# Substitutions in a minibinder against adenine phosphoribosyltransferase

An arginine sits amid the binding site on adenine phosphoribosyltransferase from Thermoanaerobacter pseudethanolicus, near a pair of aspartates and a lysine-rich loop. A 70-residue minibinder meets this surface mainly through its first and third helices. The structures and every effect on binding described here come from computation, not experiment.

Target sequence: MTLEEIKMMIREIPDFPKKGIKFKDITPVLKDAKAFNYSIEMLAKALEGRKFDLIAAPEARGFLFGAPLAYRLGVGFVPVRKPGKLPAETLSYEYELEYGTDSLEIHKDAVLEGQRVVIVDDLLATGGTIYASAKLVESLGGIVDSIIFLTELTFLDGRKKLDGYDIISLIKF

Starting binder: GLSERERLRLMHRILRRAMDEYREALRRDPSSPPSAAAAIDDDAFEDGFKDFLMAAPLYSDADILRLEAQ

Backbone model:
């Protein structure tokens, strides 16, 4: 299996919810056991030789790859979530998007001073969600080792938002 | 042409409007359970917007402007 085959499995959904609107749907990659396993193995391979303590990922779609990757690598997993979703004391980070303002939270005890964290998401778009996630990790005294994505929309240049971090993406659009 | 920022703002507006219209259509459909419209929430929108953005290279600026005008 190849990353190009994974890319081709991301299907087009036409005319939903209204005529003229198209989605690119990643769920065929999740449903196919061989494709999903290969995707996790390639993410793990891209991190080979790195030393880190935790994987962090934003909800909801980052969990789909971040949690299996943490399991595969034998490290802990830390969720980053929308306000009000985490049940204990949190640190918040508010950020601006081209189309509004959003915020994310992390548990205050999620990362210990000096721990190294890899941040994982399914897609790099504008980079705002991941920038916020990186700032939360750093605010707890963690070190962002690298940031890894299955897919990247290169035309949005989200890498510029994440300048200064080590960015890895497996499939570019 | 449209800048990257303008395309993002228009695509967000296009999808928000389309999802709102879809949710309202489900509310008015007597064969649709109330839970169907309730499921078209902010989380559903955010997931859909990632998928819509992945389709962005399929659209010209003219396509985006045409969708916005509808």
């Amino acid at each position: 299996m190849t990353l190009e085959e994974i890319k081709m499995m991301i299907r087009e959904i036409p005319d939903f919810p209204k005529k003229g609107i198209k989605f690119k749907d990643i769920t065929p990659v999740l449903k196919d056991a061989k494709a999903f396993n290969y995707s996790i193995e390639m993410l793990a391979k891209a991190l080979e030789g790195r030393k880190f303590d935790l994987i962090a990922a934003p909800e909801a779609r980052g969990f789909l790859f971040g949690a299996p990757l943490a399991y595969r690598l034998g490290v802990g997993f830390v969720p980053v979530r929308k306000p009000g979703k985490l049940p204990a004391e949190t640190l918040s980070y508010e950020y601006e998007l081209e189309y509004g303002t959003d915020s994310l939270e992390i548990h205050k005890d999620a990362v210990l001073e000096g721990q190294r964290v890899v941040i994982v998401d399914d897609l790099l778009a504008t980079g705002g969600t991941i920038y916020a996630s990186a700032k939360l990790v750093e605010s707890l005294g963690g070190i962002v080792d690298s940031i890894i994505f299955l897919t990247e929309l290169t035309f949005l240049d989200g890498r510029k938002k994440l300048d200064g971090y080590d960015i890895i993406s497996l499939i570019k659009f | 042409g449209l800048s990257e920022r303008e395309r993002l703002r228009l695509m967000h507006r296009i999808l928000r409007r389309a999802m709102d219209e879809y949710r309202e259509a489900l509310r008015r459909d007597p064969s649709s359970p109330p839970s169907a419209a309730a499921a078209i929430d902010d989380d559903a929108f955010e997931d859909g917007f990632k998928d819509f953005l992945m389709a962005a290279p399929l659209y010209s600026d003219a396509d985006i402007l045409r969708l916005e005008a509808q």

Target residues are always marked as such; all others belong to the binder.

## R5H/F49S/K50R

Q: What does R5H in helix 1 do alongside F49S/K50R in helix 3?

A: By the model, this variant is far less likely to bind than the start, and it is dropped. H5 trades a salt bridge to target E98 for a hydrogen bond, and the small S49 loses contact with target Y99. R50 keeps the salt bridges to target D121 and D122, so the other two substitutions are plausible causes, though neither is isolated.

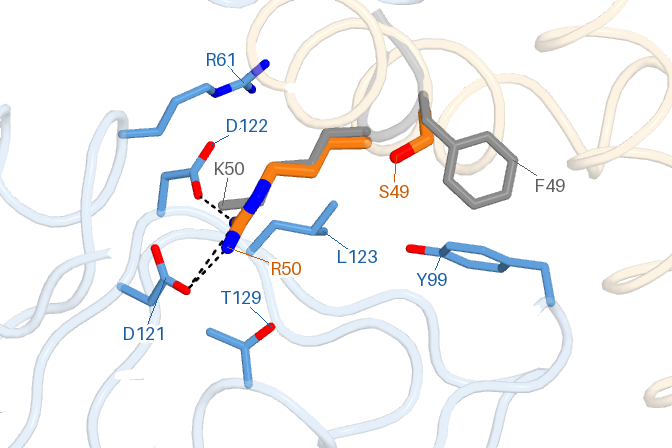
K50R/F49S near target R61, Y99, D121 and D122, with old side chains gray, new ones orange and target residues blue. Here and below, any dashes link polar atoms that lie close in one sampled model; the text goes by what most predictions agree on, which may be fewer bonds.

## A18V/Y22W

Q: What comes of enlarging two helix 1 side chains with A18V/Y22W?

A: The model finds binding slightly more likely, making this the best design so far. Where A18 touches only target K18, the branched V18 also reaches target P17 and I21, nonpolar contact that may explain the gain. W22 lies against target F16 and P17, as the tyrosine does.

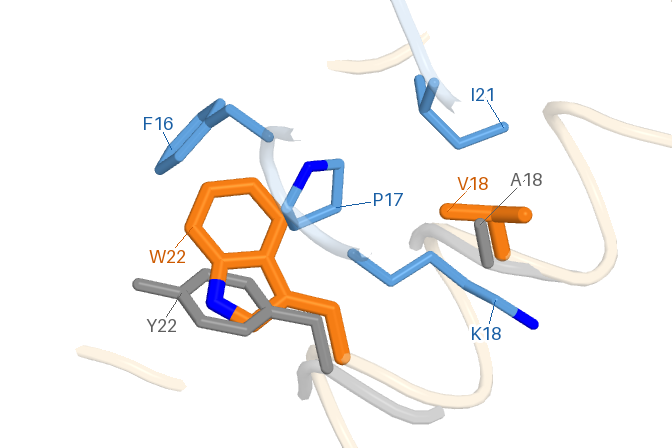
A18V/Y22W beside target F16, P17, K18 and I21.

## W22Y/D51N

Q: What if W22Y restores the tyrosine while D51N removes a charge from helix 3?

A: Predicted binding is about the same, so neither is kept. N51 replaces the salt bridge to target R61 with a hydrogen bond, retaining the packing against target F23 and the backbone hydrogen bond to target K24. A neutral polar group appears sufficient here.

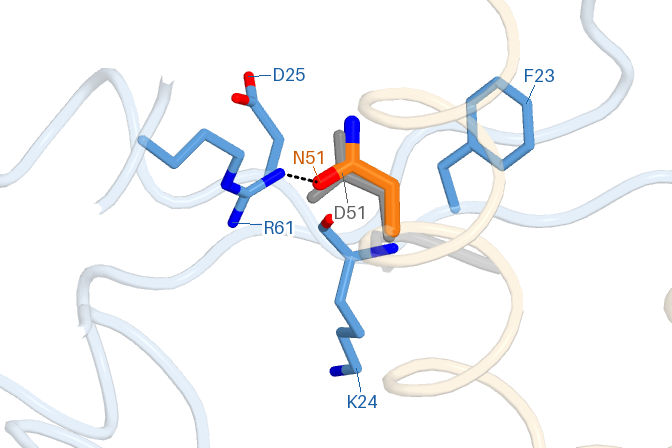
D51N among target F23, K24, D25 and R61.

## G48A/D51N

Q: How does D51N fare with G48A, one helical turn away?

A: The variant is about as likely to bind, by the model, and is set aside. A48 only grazes target F23, like the glycine, and N51 again hydrogen-bonds to target R61.

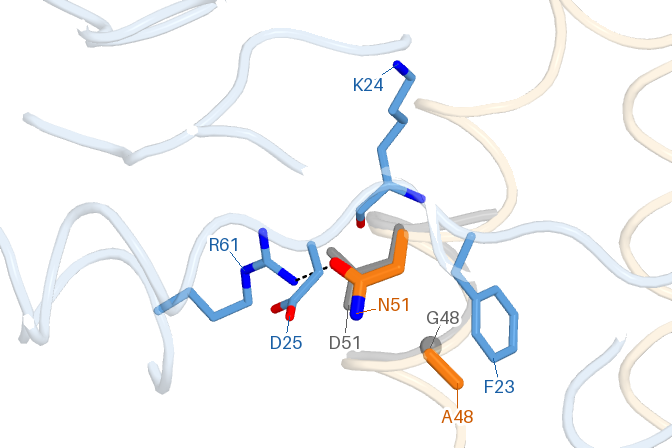
G48A/D51N with target F23, K24, D25 and R61.

## W22Y/D51N/L58E

Q: What happens when L58E in helix 3 joins W22Y/D51N?

A: Binding becomes slightly more likely in the model, and all three carry forward. L58 rests against target E12 and K22, whereas E58 forms salt bridges with target K22 and K24. Since W22Y/D51N alone makes little difference, the gain points to E58, whose attraction to the lysines presumably outweighs repulsion from target E12.

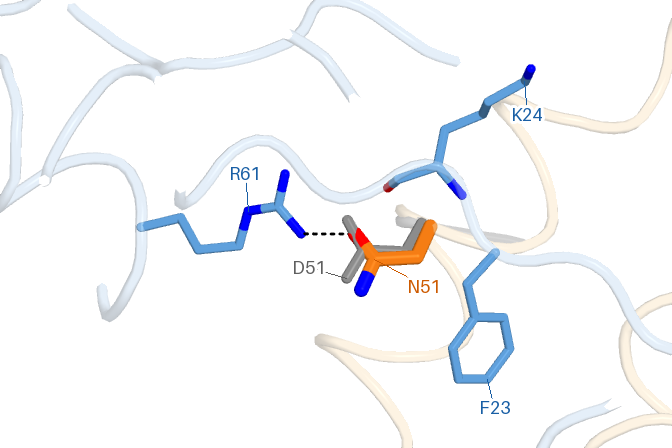
D51N next to target F23, K24 and R61.

## E21Q/M54Q

Q: What is the effect of placing glutamine in helices 1 and 3 with E21Q/M54Q?

A: The model rates this variant far less likely to bind, and it is discarded. It cannot be placed reliably on the target, so its contacts are unknown. Beforehand, E21 pairs with target K18, and M54 nestles among target I10, K24, L123, L153 and F173. A polar amide probably suits that largely hydrophobic pocket poorly, though the lost charge may also matter.

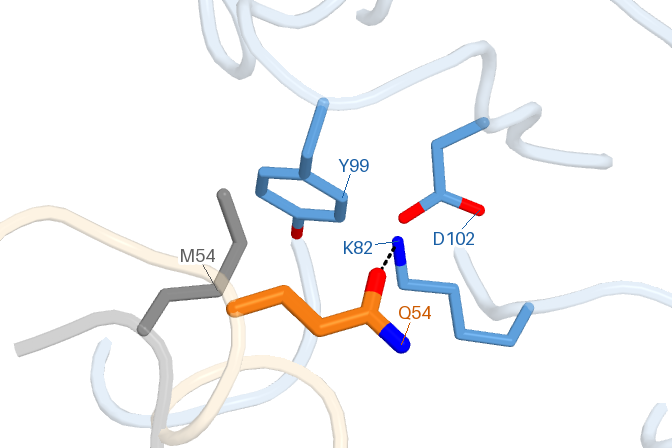
M54Q, with the old binder laid onto the new pose, near target K82, Y99 and D102.

## E4I/L15I/V18D

Q: How does helix 1 respond to E4I/L15I/V18D?

A: Binding is predicted to be far less likely, so the best design so far stands. I4 stays at the fringe, and position 15 shifts from target F23 to target P17. D18 gains a salt bridge to target K18 but puts a charge against the nonpolar target I21. L8 also loses target E98 and T126, suggesting disturbed packing along the helix.

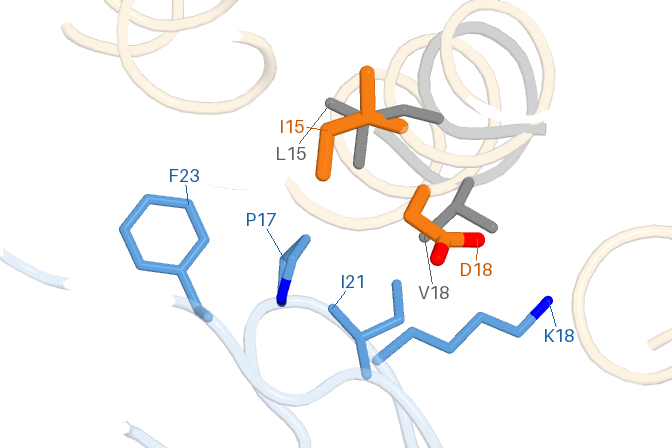
L15I/V18D beside target P17, K18, I21 and F23.

## L8F/H12W

Q: What do the large rings of L8F/H12W do in helix 1?

A: They leave the modelled likelihood of binding about level and are not adopted. F8 keeps target T126 but exchanges target E98 and L156 for target Y99, which W12 touches as the histidine does. F49 loses that same tyrosine, so contact seems merely redistributed.

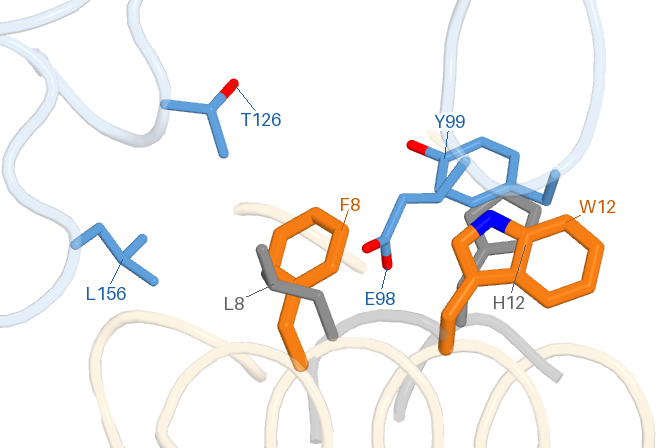
L8F/H12W near target E98, Y99, T126 and L156.

## H12A/K50Q/A56V

Q: Where does H12A/K50Q/A56V, spanning both main helices, leave the design?

A: It is far less likely to bind, by the model, and is not kept. The original H12 touches target Y99, K50 pairs with target D121 and D122, and A56 sits against target F155. No dependable arrangement emerges for the variant, so contacts cannot show whether lost packing, lost charge or added bulk is responsible.

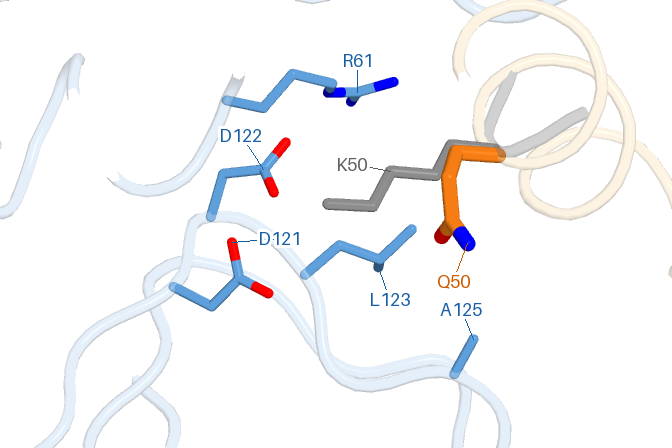
K50Q with target R61, D121, D122 and L123.

## N51Y/F52W

Q: What follows when N51Y/F52W enlarges two neighbors in helix 3?

A: The model judges binding less likely, and both are dropped. Y51 keeps the backbone bond to target K24 but leans on target R61 without the asparagine's hydrogen bond. W52 retains target I21 and F23. The extra bulk may shift the binder, since E46 also loses its salt bridge to target K82.

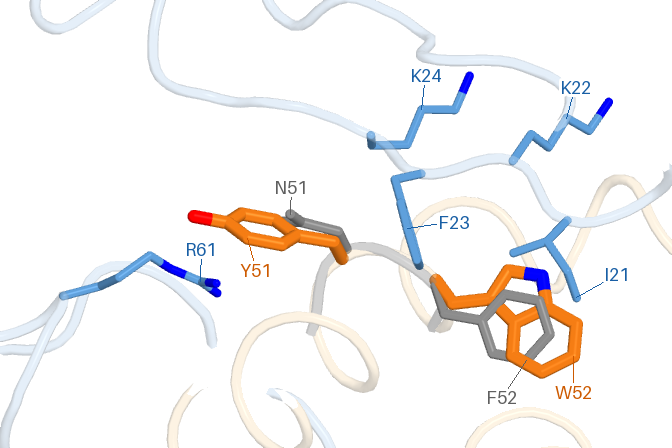
N51Y/F52W among target I21, F23, K24 and R61.

## V18A/K50S/A69R

Q: What about shortening two side chains with V18A/K50S and adding A69R in helix 4?

A: The predicted chance of binding hardly moves, and the variant is left behind. A18 touches only target K18, and position 69 still makes no lasting contact. S50 gives up the salt bridges to target D121 and D122, which suggests they are dispensable, perhaps because removing the lysine also relieves repulsion from target R61.

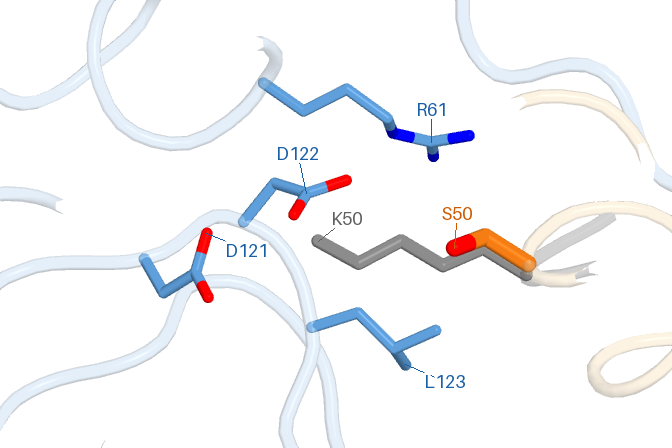
K50S near target R61, D121, D122 and L123.

## E4Q/V18A/G48A

Q: How does E4Q/V18A in helix 1 combine with G48A in helix 3?

A: This variant is more likely to bind, by the model, and becomes the best design so far. Q4 settles against target L156 and A48 against target F23, both previously marginal contacts. A18 lets go of target P17 and I21, while I14 and L15 pick up the latter. V18A and G48A have each appeared in neutral variants, which hints at E4Q or the combination without isolating either.

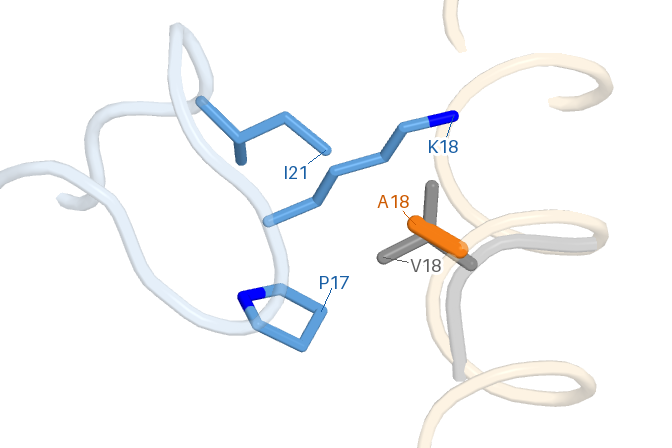
V18A beside target P17, K18 and I21.

## R5K/N51E/Y59I

Q: What results from R5K/N51E together with Y59I, in the loop after helix 3?

A: Modelled binding is far less likely, and none is retained. K5 loses the salt bridge to target E98, and I59 lacks the tyrosine's hydrogen bonds to the backbone of target G20 and K22. E51 pairs with target R61, but it lies near the like-charged target D25, and D47 loses its own bridge to the arginine. Any of these could contribute.

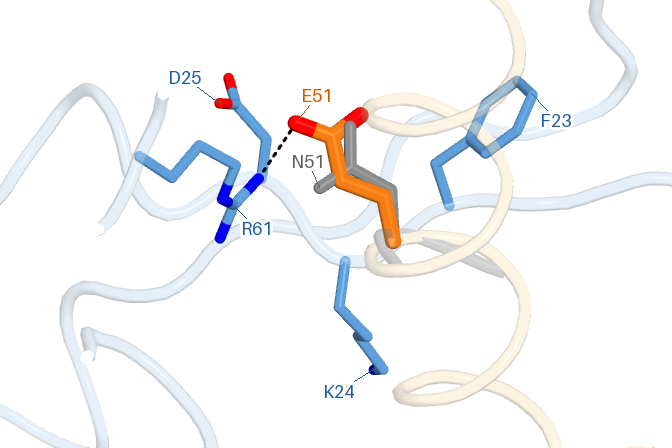
N51E among target F23, K24, D25 and R61.

## L15I/F52A/Y59F

Q: What does L15I/F52A/Y59F do along the target's lysine-rich loop and adjoining strand?

A: It makes binding less likely in the model and is set aside. I15 loses target P17 and F23, and the small A52 no longer reaches target I21. F59 touches target I21 and K22 but has no hydroxyl, and the hydrogen bonds to the target backbone disappear. Thinner packing and lost bonds are both plausible costs.

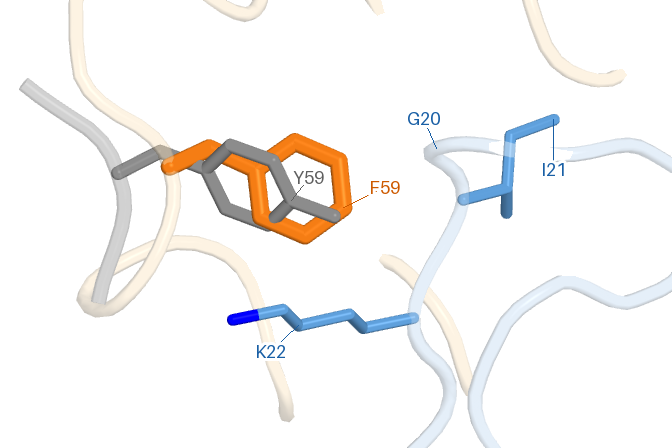
Y59F next to target G20, I21 and K22.

## H12Y/L67N

Q: How do H12Y in helix 1 and L67N in helix 4 affect the design?

A: The pair is far less likely to bind, according to the model, and is dropped. Y12 meets target Y99 as the histidine does, while the polar N67 largely withdraws from target G20. Elsewhere, L15 loses target I21 and A48 loses target F23. These modest changes do not fully explain so large a decline.

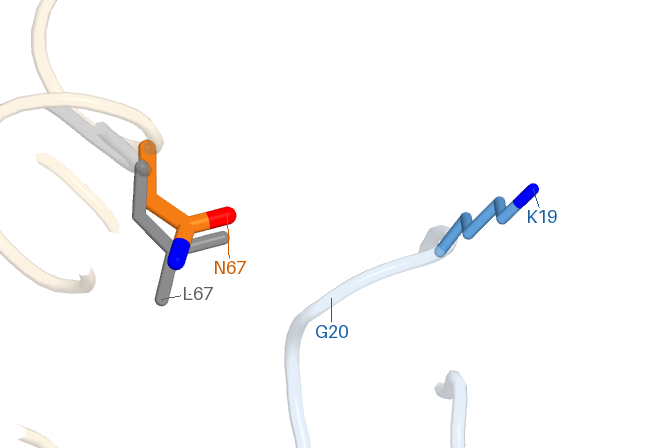
L67N near target K19 and G20.

## Q4L/M54Y/A55F

Q: What happens when Q4L accompanies two new rings in helix 3, M54Y/A55F?

A: By the model, binding is less likely, so the best design so far is unchanged. L4 moves from target L156 to target F155. Y54 stays in the pocket and hydrogen-bonds to target T151 but loses target I10, while F55 adds target E12 and F23. The rings may strain the overall fit, as R5 loses its salt bridge to target E98.

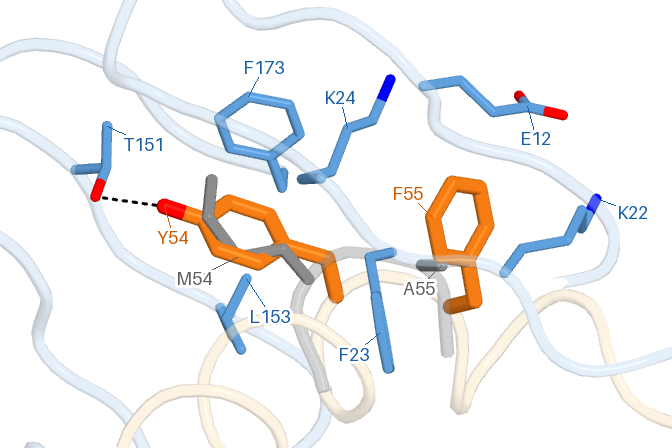
M54Y/A55F with target E12, F23, K24, T151 and F173.

## The final design: E4Q/G48A/D51N/L58E

The overall best design is far more likely to bind than the start, by the model, and its interface is predicted with confidence. Positions 18 and 22 have returned to their starting residues.

Final binder: GLSQRERLRLMHRILRRAMDEYREALRRDPSSPPSAAAAIDDDAFEDAFKNFLMAAPEYSDADILRLEAQ

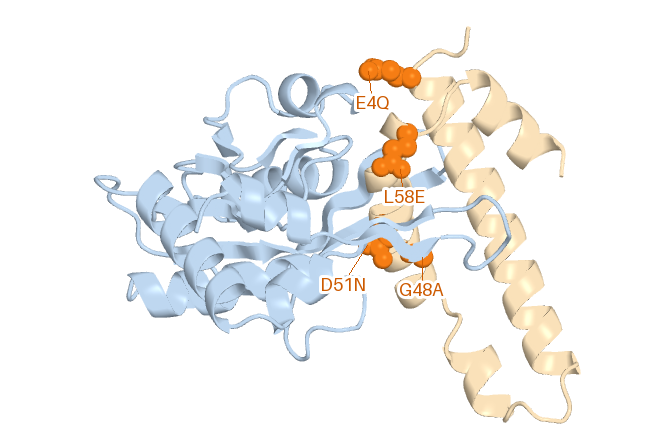
The whole final complex, with the target pale blue, the binder pale orange and side chains that differ from the start as orange spheres.

The predictions favor nonpolar cover over target P17, I21 and F23, supplied by L15, A48 and F52, and a flexible hydrophobic M54 in the pocket by target L123 and F173. H12 and F49 contact target Y99, and L67 rests on target G20. Around this packing they favor R5 for target E98, a neutral Q4 by target L156, asparagine or aspartate at 51 for target R61, an acid at 58 for target K22 and K24, and a tyrosine at 59 to hydrogen-bond to the target backbone.

Positions 8 and 22 tolerate larger aromatic side chains, and the salt bridges of K50 appear optional. Because substitutions come in groups, what to avoid is inferred: polar replacements at 49, 54 and 67, isoleucine at 15, an acid at 18, larger side chains at 51, added rings at 54 and 55, and loss of the hydroxyl at 59.